# Antibody mutations at the surface of a Methanomicrobiales metal-binding protein

The target is a metal-binding protein from Methanomicrobiales, or possibly one domain of it.

Target sequence: MHKEELISLHTMLTNVREYLQEQNPDADFTEYDALEITPSQTHRSKIEHKYAIFVLGNAIAKAMREVDNPSAARMADRMHELAERTLKEIEMEG

Starting antibody Fv: VH: QITLKESGPTLVKPTQTLTLTCTFSGFSIDTSGFSVSWIRQPPGKALEWLASIFQYLPNKYNPSLKSRLTVTKDTSKNQVVLTMTNMDPVDTATYYCARYAYRGFAYWGQGTLVTVSS VL: DIQMTQSPSSLSTSVGDRVTITCRASQDIGKDLAWYQQKPGKAPKLLIYDASKLQSGVASRFSGSGSGTDFTFTISSLQPEDVATYFCQQMYSPPYTFGQGTKLEIK

Backbone model:
């Protein structure tokens, strides 16, 4: 996936996050927020955006799981696994 | 309630190494949602970001100061430590630890004034 | 490094007046800009993030606008408790640089 496409996906997920947080103010996005990575930071590497996307995707899926959606639970687990693999790639480059 | 507090010496001589500690209350730094930054403000001047430390991501340092800065964490004491080598009178400033949240630095310690003088 | 230039450096006006402070970035930073309030002897307080979004618990008289290189911070009706120094900060690229500040006083 090209960097511009990753940034577009990252942007879309932040919009989904904002919608979910408006519906449920208790939804927990602290792990994503702590990264200091936003989609507007176009100078950041593809890998950094990819990591942020998976962390955010995990938090979104967890927030959706609270409405008893089994697909959201499986998605959260998958996003977490992808985030961990991507973090190892970042550590190797840094 | 999350609070941050800076501690360390208030007077340092030129060429010495400064060590400052940021102690957290109401939040464990041994969590996946952890990050904190060091920011300083010389008297009457603009704030200057120094460094950020994360749970898993590599530390980020201000490039103009990178050779002089080290940030580490001690999870057993719930503390983050800033080390800055070769202090000079121009480094006199109030030093803050701050936490990034809500796409900005939303939580700040009270700050500690460090004077660098002979 | 991205330079942040604020205007004016100081401002004296009356309670109830509209206050406008500008911030210019030396390069395009999109909307990655925050505004802070700082009172003497205190740490900065985050007011506005993403150029225009109001931080929780901040009075609605504070607002921000702009994108790219030119940003505006506004207090719609100045209150006595708004006497402070105001800073912009870019969050686009490390080092996360701050403006030099605007000192706001009441006549």
């Amino acid at each position: 996936m090209h960097k511009e496409e990753l940034i577009s996906l990252h942007t879309m997920l932040t919009n989904v996050r904002e919608y979910l947080q408006e519906q449920n103010p208790d939804a927990d996005f602290t792990e994503y927020d702590a990264l200091e990575i936003t989609p507007s930071q176009t100078h950041r590497s593809k890998i950094e955006h990819k990591y942020a996307i998976f962390v955010l995707g995990n938090a979104i899926a967890k927030a959706m799981r609270e409405v008893d959606n089994p697909s959201a639970a499986r998605m959260a687990d998958r996003m977490h696994e992808l985030a961990e693999r991507t973090l190892k790639e970042i550590e190797m480059e840094g | 309630q999350i609070t941050l507090k800076e501690s360390g010496p208030t007077l340092v001589k030129p060429t010495q190494t400064l060590t400052l500690t940021c102690t957290f209350s109401g939040f464990s730094i041994d969590t996946s949602g952890f990050s904190v930054s060091w920011i300083r403000q010389p008297p009457g001047k603009a704030l200057e970001w120094l460094a950020s430390i994360f749970q898993y991501l590599p530390n980020k340092y201000n490039p103009s100061l990178k050779s002089r800065l080290t940030v580490t964490k001690d999870t057993s004491k719930n503390q983050v430590v800033l080390t800055m080598t070769n202090m000079d009178p121009v480094d006199t400033a109030t030093y803050y630890c701050a936490r990034y949240a809500y796409r900005g630095f939303a939580y700040w310690g009270q700050g500690t004034l460090v004077t660098v003088s002979s | 490094d991205i330079q942040m230039t604020q205007s004016p450096s100081s401002l004296s006006t009356s309670v109830g007046d509209r206050v406008t402070i500008t911030c210019r970035a030396s390069q395009d930073i999109g909307k990655d800009l925050a505004w802070y309030q700082q009172k003497p002897g205190k740490a900065p307080k985050l007011l506005i993030y993403d150029a225009s979004k109001l931080q929780s618990g901040v009075a609605s008289r504070f607002s921000g606008s702009g994108s790219g290189t030119d940003f505006t911070f506004t207090i719609s009706s100045l209150q006595p408790e708004d006497v402070a120094t105001y800073f912009c900060q870019q969050m686009y690229s490390p080092p996360y640089t701050f403006g030099q500040g605007t000192k706001l006083e009441i006549k």

The site centers on a loop from Glu36 to Arg44, flanked by helical residues including Glu18, Ala34 and Leu35. Antibody residues carry H: (heavy) or L: (light), target residues have no prefix, and numbering is sequential along each chain. All structures and binding changes are computed predictions, not observations.

## H:Ser52Tyr, H:Tyr100Arg, H:Phe105His

H:Ser52 hydrogen-bonds to Glu36, H:Tyr100 rests against Asp33 and Glu36, and H:Phe105 grazes Glu36. What does replacing all three do?

Result: The modelled interface deteriorates, with no reliable placement of the antibody. Crowding around Glu36 may outweigh any attraction to arginine.

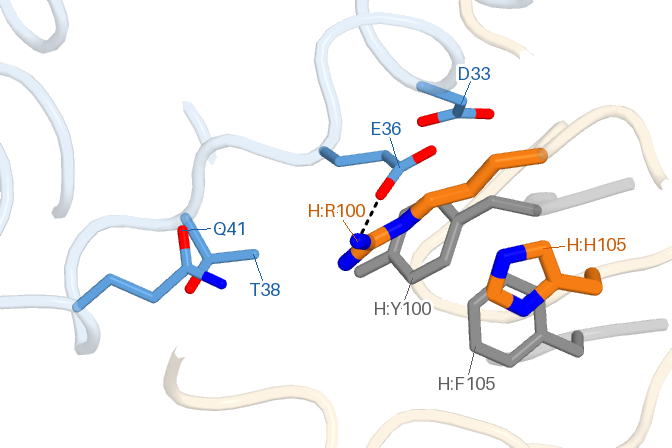
H:Tyr100Arg and H:Phe105His near Asp33 and Glu36, with old side chains gray, new ones orange and target residues blue. Dashes in these pictures mark polar contacts in a single prediction; the description keeps to bonds found in a majority of the models.

## H:Ser32Asn, H:Tyr56Ser, H:Leu57Phe

H:Ser32 hydrogen-bonds to Glu31, H:Tyr56 touches Leu87, and H:Leu57 nestles against Leu35, Tyr51 and Ile90. How does this candidate fare?

Result: It is computed to be unfavorable. Its contacts are uncertain, but the hydrophobic patch may fit less well.

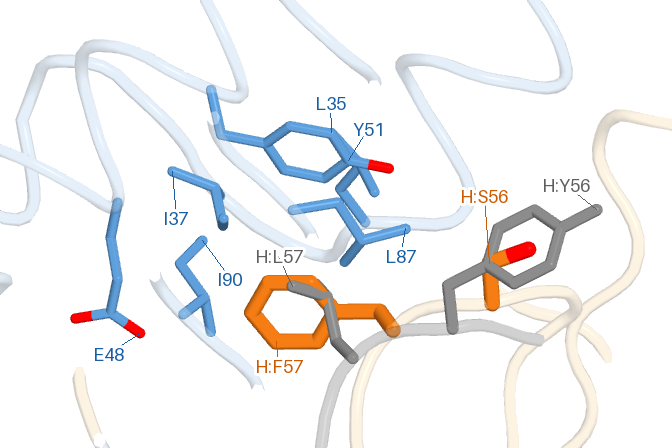
H:Leu57Phe and H:Tyr56Ser with Leu35, Tyr51, Leu87 and Ile90.

## H:Phe54Leu, H:Arg103Lys, L:Asp32Phe

H:Phe54 lies against Leu35 and Glu36, H:Arg103 sits near the like-charged Arg17, and L:Asp32 hydrogen-bonds to Ser40. What follows from these mutations?

Result: They are predicted to impair binding, leaving no dependable structure. Lysine keeps the positive charge, while phenylalanine cannot supply aspartate's hydrogen bond, a possible cost.

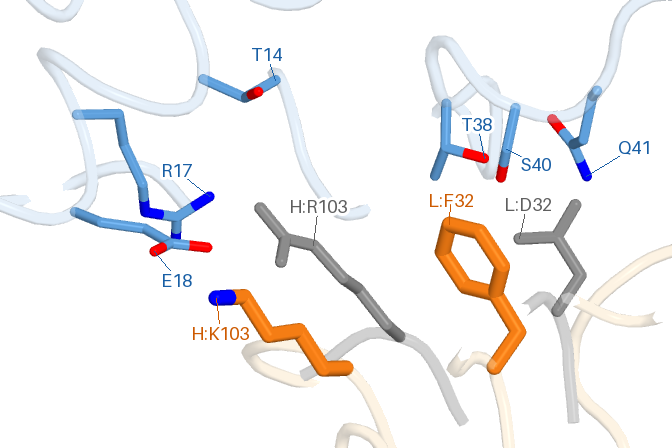
H:Arg103Lys and L:Asp32Phe with Arg17 and Ser40.

## H:Lys60Arg, L:Tyr96Arg

H:Lys60 forms a salt bridge with Glu48 near Arg44, to which L:Tyr96 hydrogen-bonds. How do arginines compare?

Result: Predicted binding is essentially unchanged, and the candidate is set aside. H:Arg60 preserves the salt bridge, L:Arg96 forms one with Glu36, and H:Ser35 gains a hydrogen bond to Glu36. Both arginines lie near Arg44, so repulsion may cancel the gains.

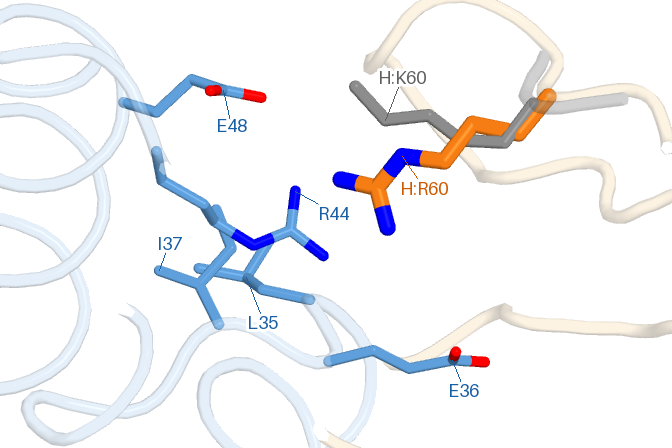
H:Lys60Arg with Arg44 and Glu48.

## H:Ser35Trp, H:Phe54Tyr

H:Ser35 hydrogen-bonds to the Ala34 backbone, while H:Phe54 covers Leu35 and Glu36. What happens when both grow?

Result: The candidate is less likely to bind, by the model. No clear arrangement emerges, and tryptophan may be too large for serine's space.

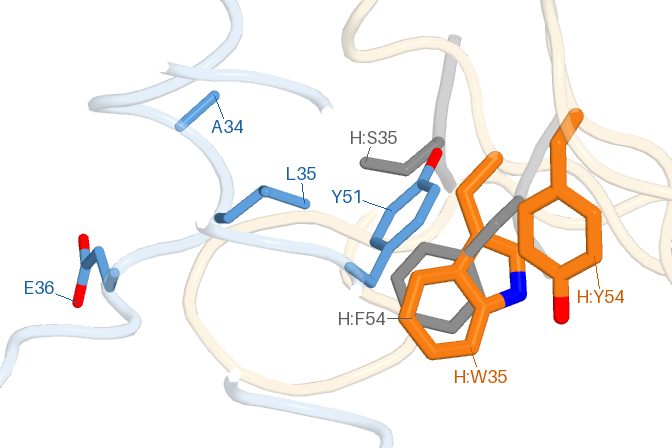
H:Ser35Trp and H:Phe54Tyr with Ala34, Leu35 and Glu36.

## H:Ser37Glu, H:Phe105Tyr

Both original residues only brush Glu36. What do larger, polar replacements do?

Result: They are predicted to destabilize the complex. The geometry is unresolved, though the added glutamate could repel Glu36.

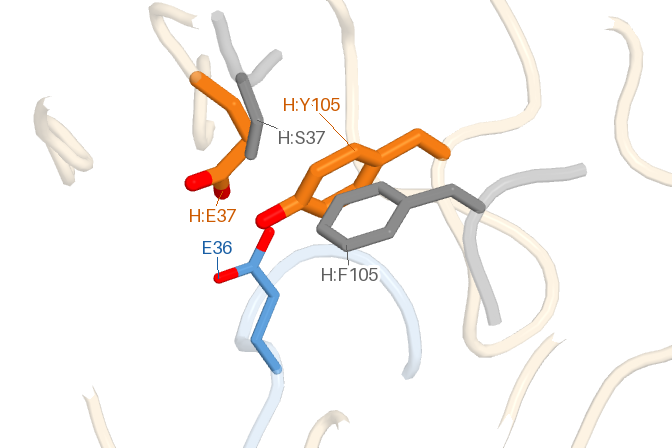
H:Ser37Glu and H:Phe105Tyr beside Glu36.

## H:Ser37Tyr, L:Ser93His

H:Ser37 scarcely reaches Glu36, and L:Ser93 touches His43. How do rings fare here?

Result: The pair is computed to be unfavorable. Added bulk is a possible cause, but there are no trustworthy contacts to check.

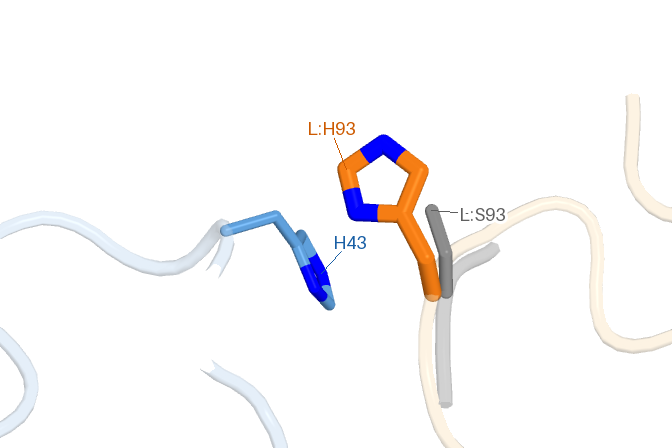
L:Ser93His beside His43, overlaid on the earlier design's pose.

## H:Arg103Thr, H:Phe105Tyr

H:Arg103 is close to Arg17, and H:Phe105 skims Glu36. What comes of removing a charge and adding hydroxyls?

Result: The modelled interface deteriorates and becomes ill-defined. Removing an apparent repulsion is not enough in this pairing, for reasons the contacts do not reveal.

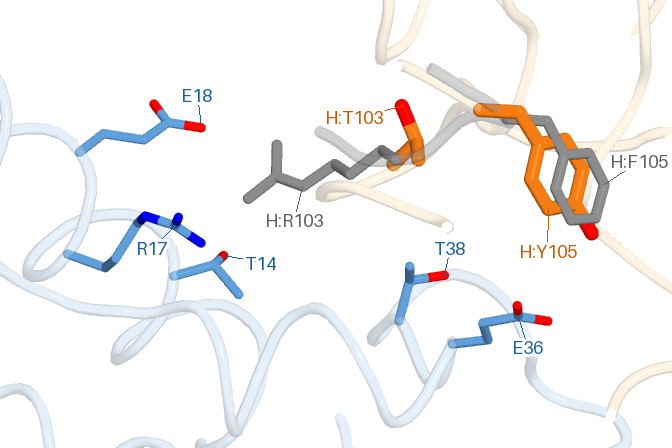
H:Arg103Thr and H:Phe105Tyr with Arg17, Glu18 and Glu36.

## H:Ser35Leu, H:Arg103Trp

H:Ser35 bonds to the Ala34 backbone, and H:Arg103 neighbors Arg17. How do hydrophobic replacements compare?

Result: They are predicted to impair binding, with no settled geometry. Leucine, like tryptophan at H:35, may crowd the site while giving up serine's hydrogen bond. The start remains the best design so far.

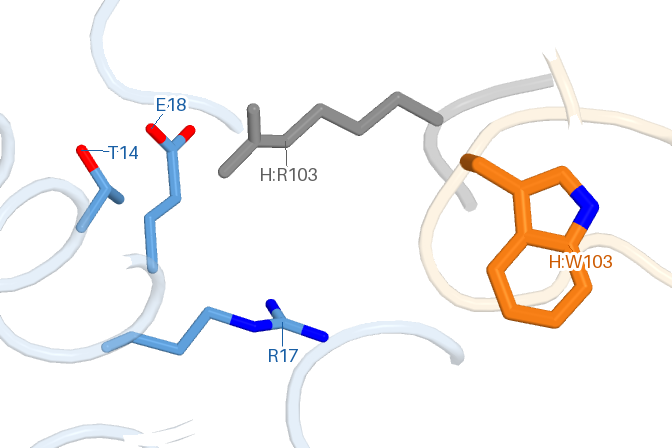
H:Arg103Trp near Thr14, Arg17 and Glu18, overlaid on the earlier design's pose.

## H:Phe54Gln, L:Gly30Asn

H:Phe54 leans on Leu35 and Glu36, while L:Gly30 has no consistent target contact. What do two amides do?

Result: The modelled interface improves greatly, and both mutations are carried forward. H:Gln54 still touches Leu35 and hydrogen-bonds to its backbone, while L:Asn30 bonds to the Ser40 backbone. H:Ser35 shifts its hydrogen bond from Ala34 to Glu36, and L:Tyr92 gains one to the His43 backbone. Amides probably suit these accessible backbone groups, though neither mutation can be credited alone.

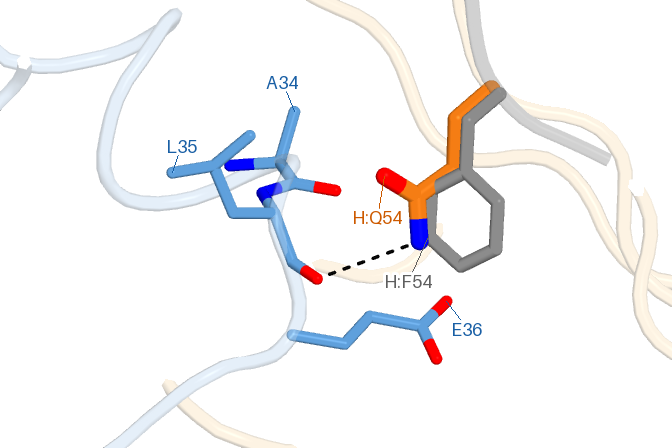
H:Phe54Gln with Ala34, Leu35 and Glu36.

## H:Gln54Arg, L:Asp32Ile, L:Tyr92Thr

H:Gln54 hydrogen-bonds to the Leu35 backbone and L:Asp32 to Ser40. L:Tyr92 lies along Gln41 and His43, bonding to Thr42 and His43. What does replacing them do?

Result: By the model, this candidate is far less likely to bind than the best design so far. It cannot be placed reliably, perhaps because polar contacts are disturbed at both ends of the loop.

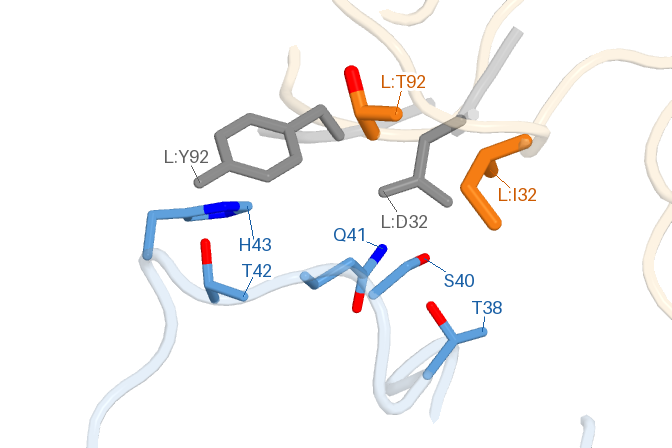
L:Tyr92Thr and L:Asp32Ile with Ser40, Gln41, Thr42 and His43.

## L:Ser93Arg, L:Tyr96Asp

L:Ser93 touches His43, and L:Tyr96 now hydrogen-bonds to both Glu36 and Arg44. How do charged residues fare?

Result: They are computed to be unfavorable and are not kept. L:Arg93 still touches His43, but L:Asp96 loses tyrosine's bonds and sits near Glu36, probably repelling it. L:Tyr92 also loses its bond to the His43 backbone.

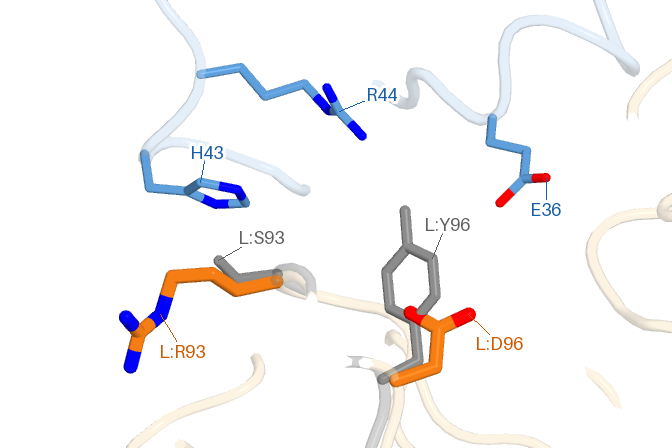
L:Tyr96Asp and L:Ser93Arg with Glu36, His43 and Arg44.

## H:Ser32Gly, L:Asp32Leu, L:Pro94Tyr

In the best design so far, H:Ser32 has no persistent target contact, L:Asp32 bonds to Ser40, and L:Pro94 grazes His43 and Arg44. What is the net effect of these mutations?

Result: They are predicted to stabilize the complex, and all are carried forward. L:Tyr94 hydrogen-bonds to Glu36, L:Leu32 rests on Gln41, and H:Gly32 brushes Glu31. Elsewhere, H:Gln54 bonds to the Ala34 backbone, H:Tyr102 meets Asp33, and the L:Tyr92 backbone bonds to Gln41. Together these gains seem to outweigh lost bonds to Ser40 and the His43 backbone.

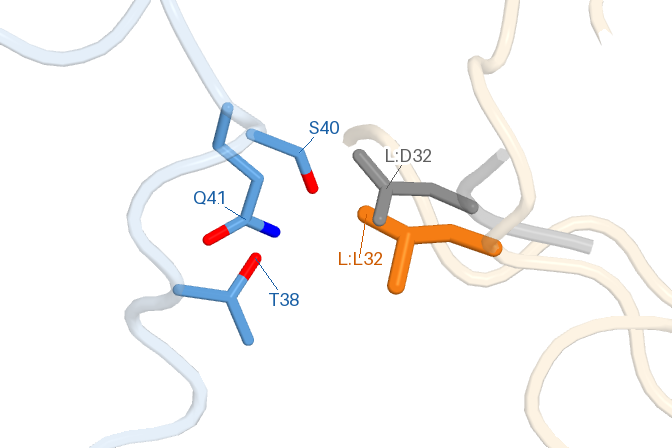
L:Asp32Leu with Thr38, Ser40 and Gln41.

## H:Tyr56Trp, L:Tyr92Arg, L:Tyr94Phe

H:Tyr56 touches Leu87, L:Tyr92 engages Gln41 through His43, and L:Tyr94 bonds to Glu36. What happens when these tyrosines are exchanged?

Result: The modelled interface deteriorates sharply, leaving no credible arrangement, and the candidate is dropped. Phenylalanine lacks the hydroxyl for Glu36, and arginine may fit the loop poorly, but the effects cannot be separated.

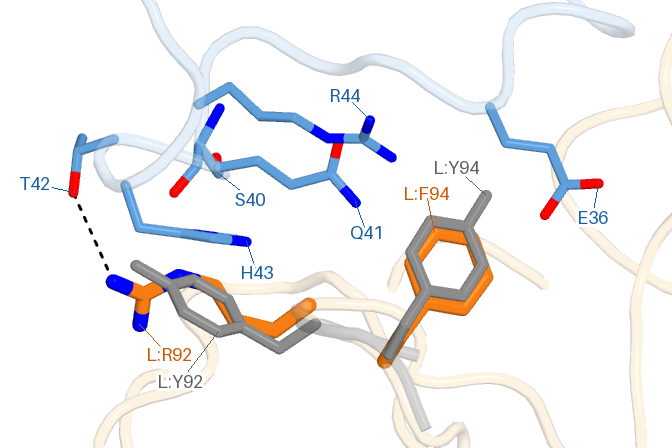
L:Tyr92Arg and L:Tyr94Phe with Glu36, Gln41, Thr42 and His43.

## L:Leu32Asp, L:Met91Tyr

L:Leu32 rests on Gln41, which L:Met91 hardly reaches. What does restoring aspartate alongside a new tyrosine do?

Result: The pair is predicted to improve binding and is kept. L:Asp32 hydrogen-bonds to Thr38 and Ser40, while L:Tyr91 lies against Thr38 and bonds through its backbone to Gln41. L:Asn30 regains its Ser40 backbone bond, and H:Tyr102 reaches Glu18. L:Tyr92 gains contact with Ser40 but sheds some hydrogen bonding. The loop's hydroxyls plausibly suit a carboxylate, though tyrosine's packing may matter as much.

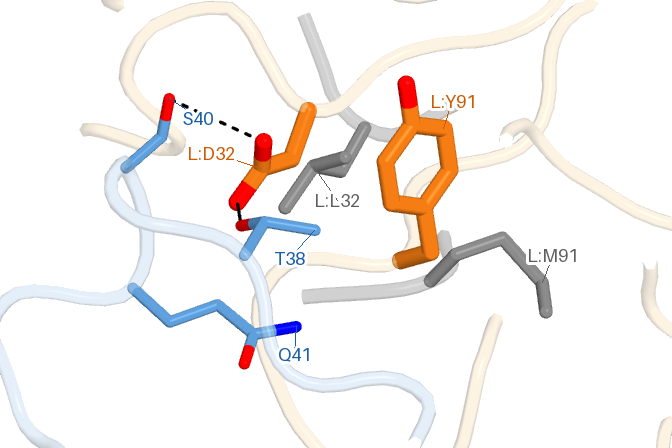
L:Leu32Asp and L:Met91Tyr with Thr38, Ser40 and Gln41.

## The overall best design

This last candidate is computed to be far more favorable than the start. It carries H:Ser32Gly, H:Phe54Gln, L:Gly30Asn, L:Met91Tyr and L:Pro94Tyr, and its interface is modelled with confidence.

Final sequence: VH: QITLKESGPTLVKPTQTLTLTCTFSGFSIDTGGFSVSWIRQPPGKALEWLASIQQYLPNKYNPSLKSRLTVTKDTSKNQVVLTMTNMDPVDTATYYCARYAYRGFAYWGQGTLVTVSS VL: DIQMTQSPSSLSTSVGDRVTITCRASQDINKDLAWYQQKPGKAPKLLIYDASKLQSGVASRFSGSGSGTDFTFTISSLQPEDVATYFCQQYYSYPYTFGQGTKLEIK

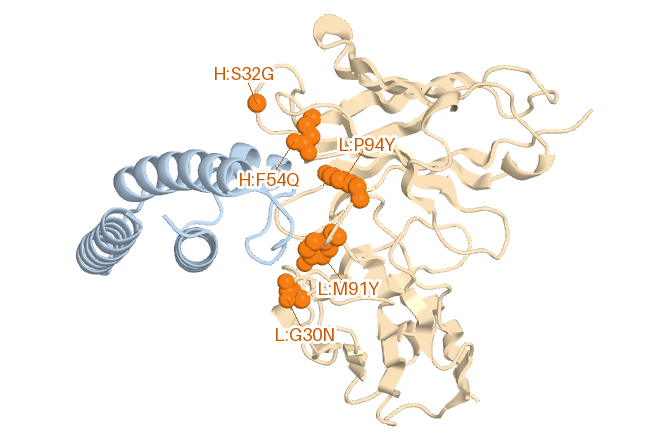
The final complex, with the target pale blue, the antibody pale orange and side chains that differ from the start as orange spheres.

## What this target wants from a binder

The predictions favor hydrogen-bonding partners along the target's loop: amides at H:54 and L:30 for the Ala34, Leu35 and Ser40 backbones, and aspartate at L:32 for Thr38 and Ser40. Tyrosines at L:91 and L:92 cover the stretch from Thr38 to His43. Glu36 is surrounded by neutral polar side chains, namely the small H:Ser35 and tyrosines at H:100, L:94 and L:96. Beyond the loop, hydrophobic H:Leu57 meets Leu35 and Tyr51, while H:Tyr102 and L:Lys53 engage Glu18.

The predictions disfavor bulk at H:35 or H:37, acidic residues near Glu36, and replacement of H:Phe105 or especially L:Tyr92. Because every candidate combines mutations, these preferences for individual positions remain inferences.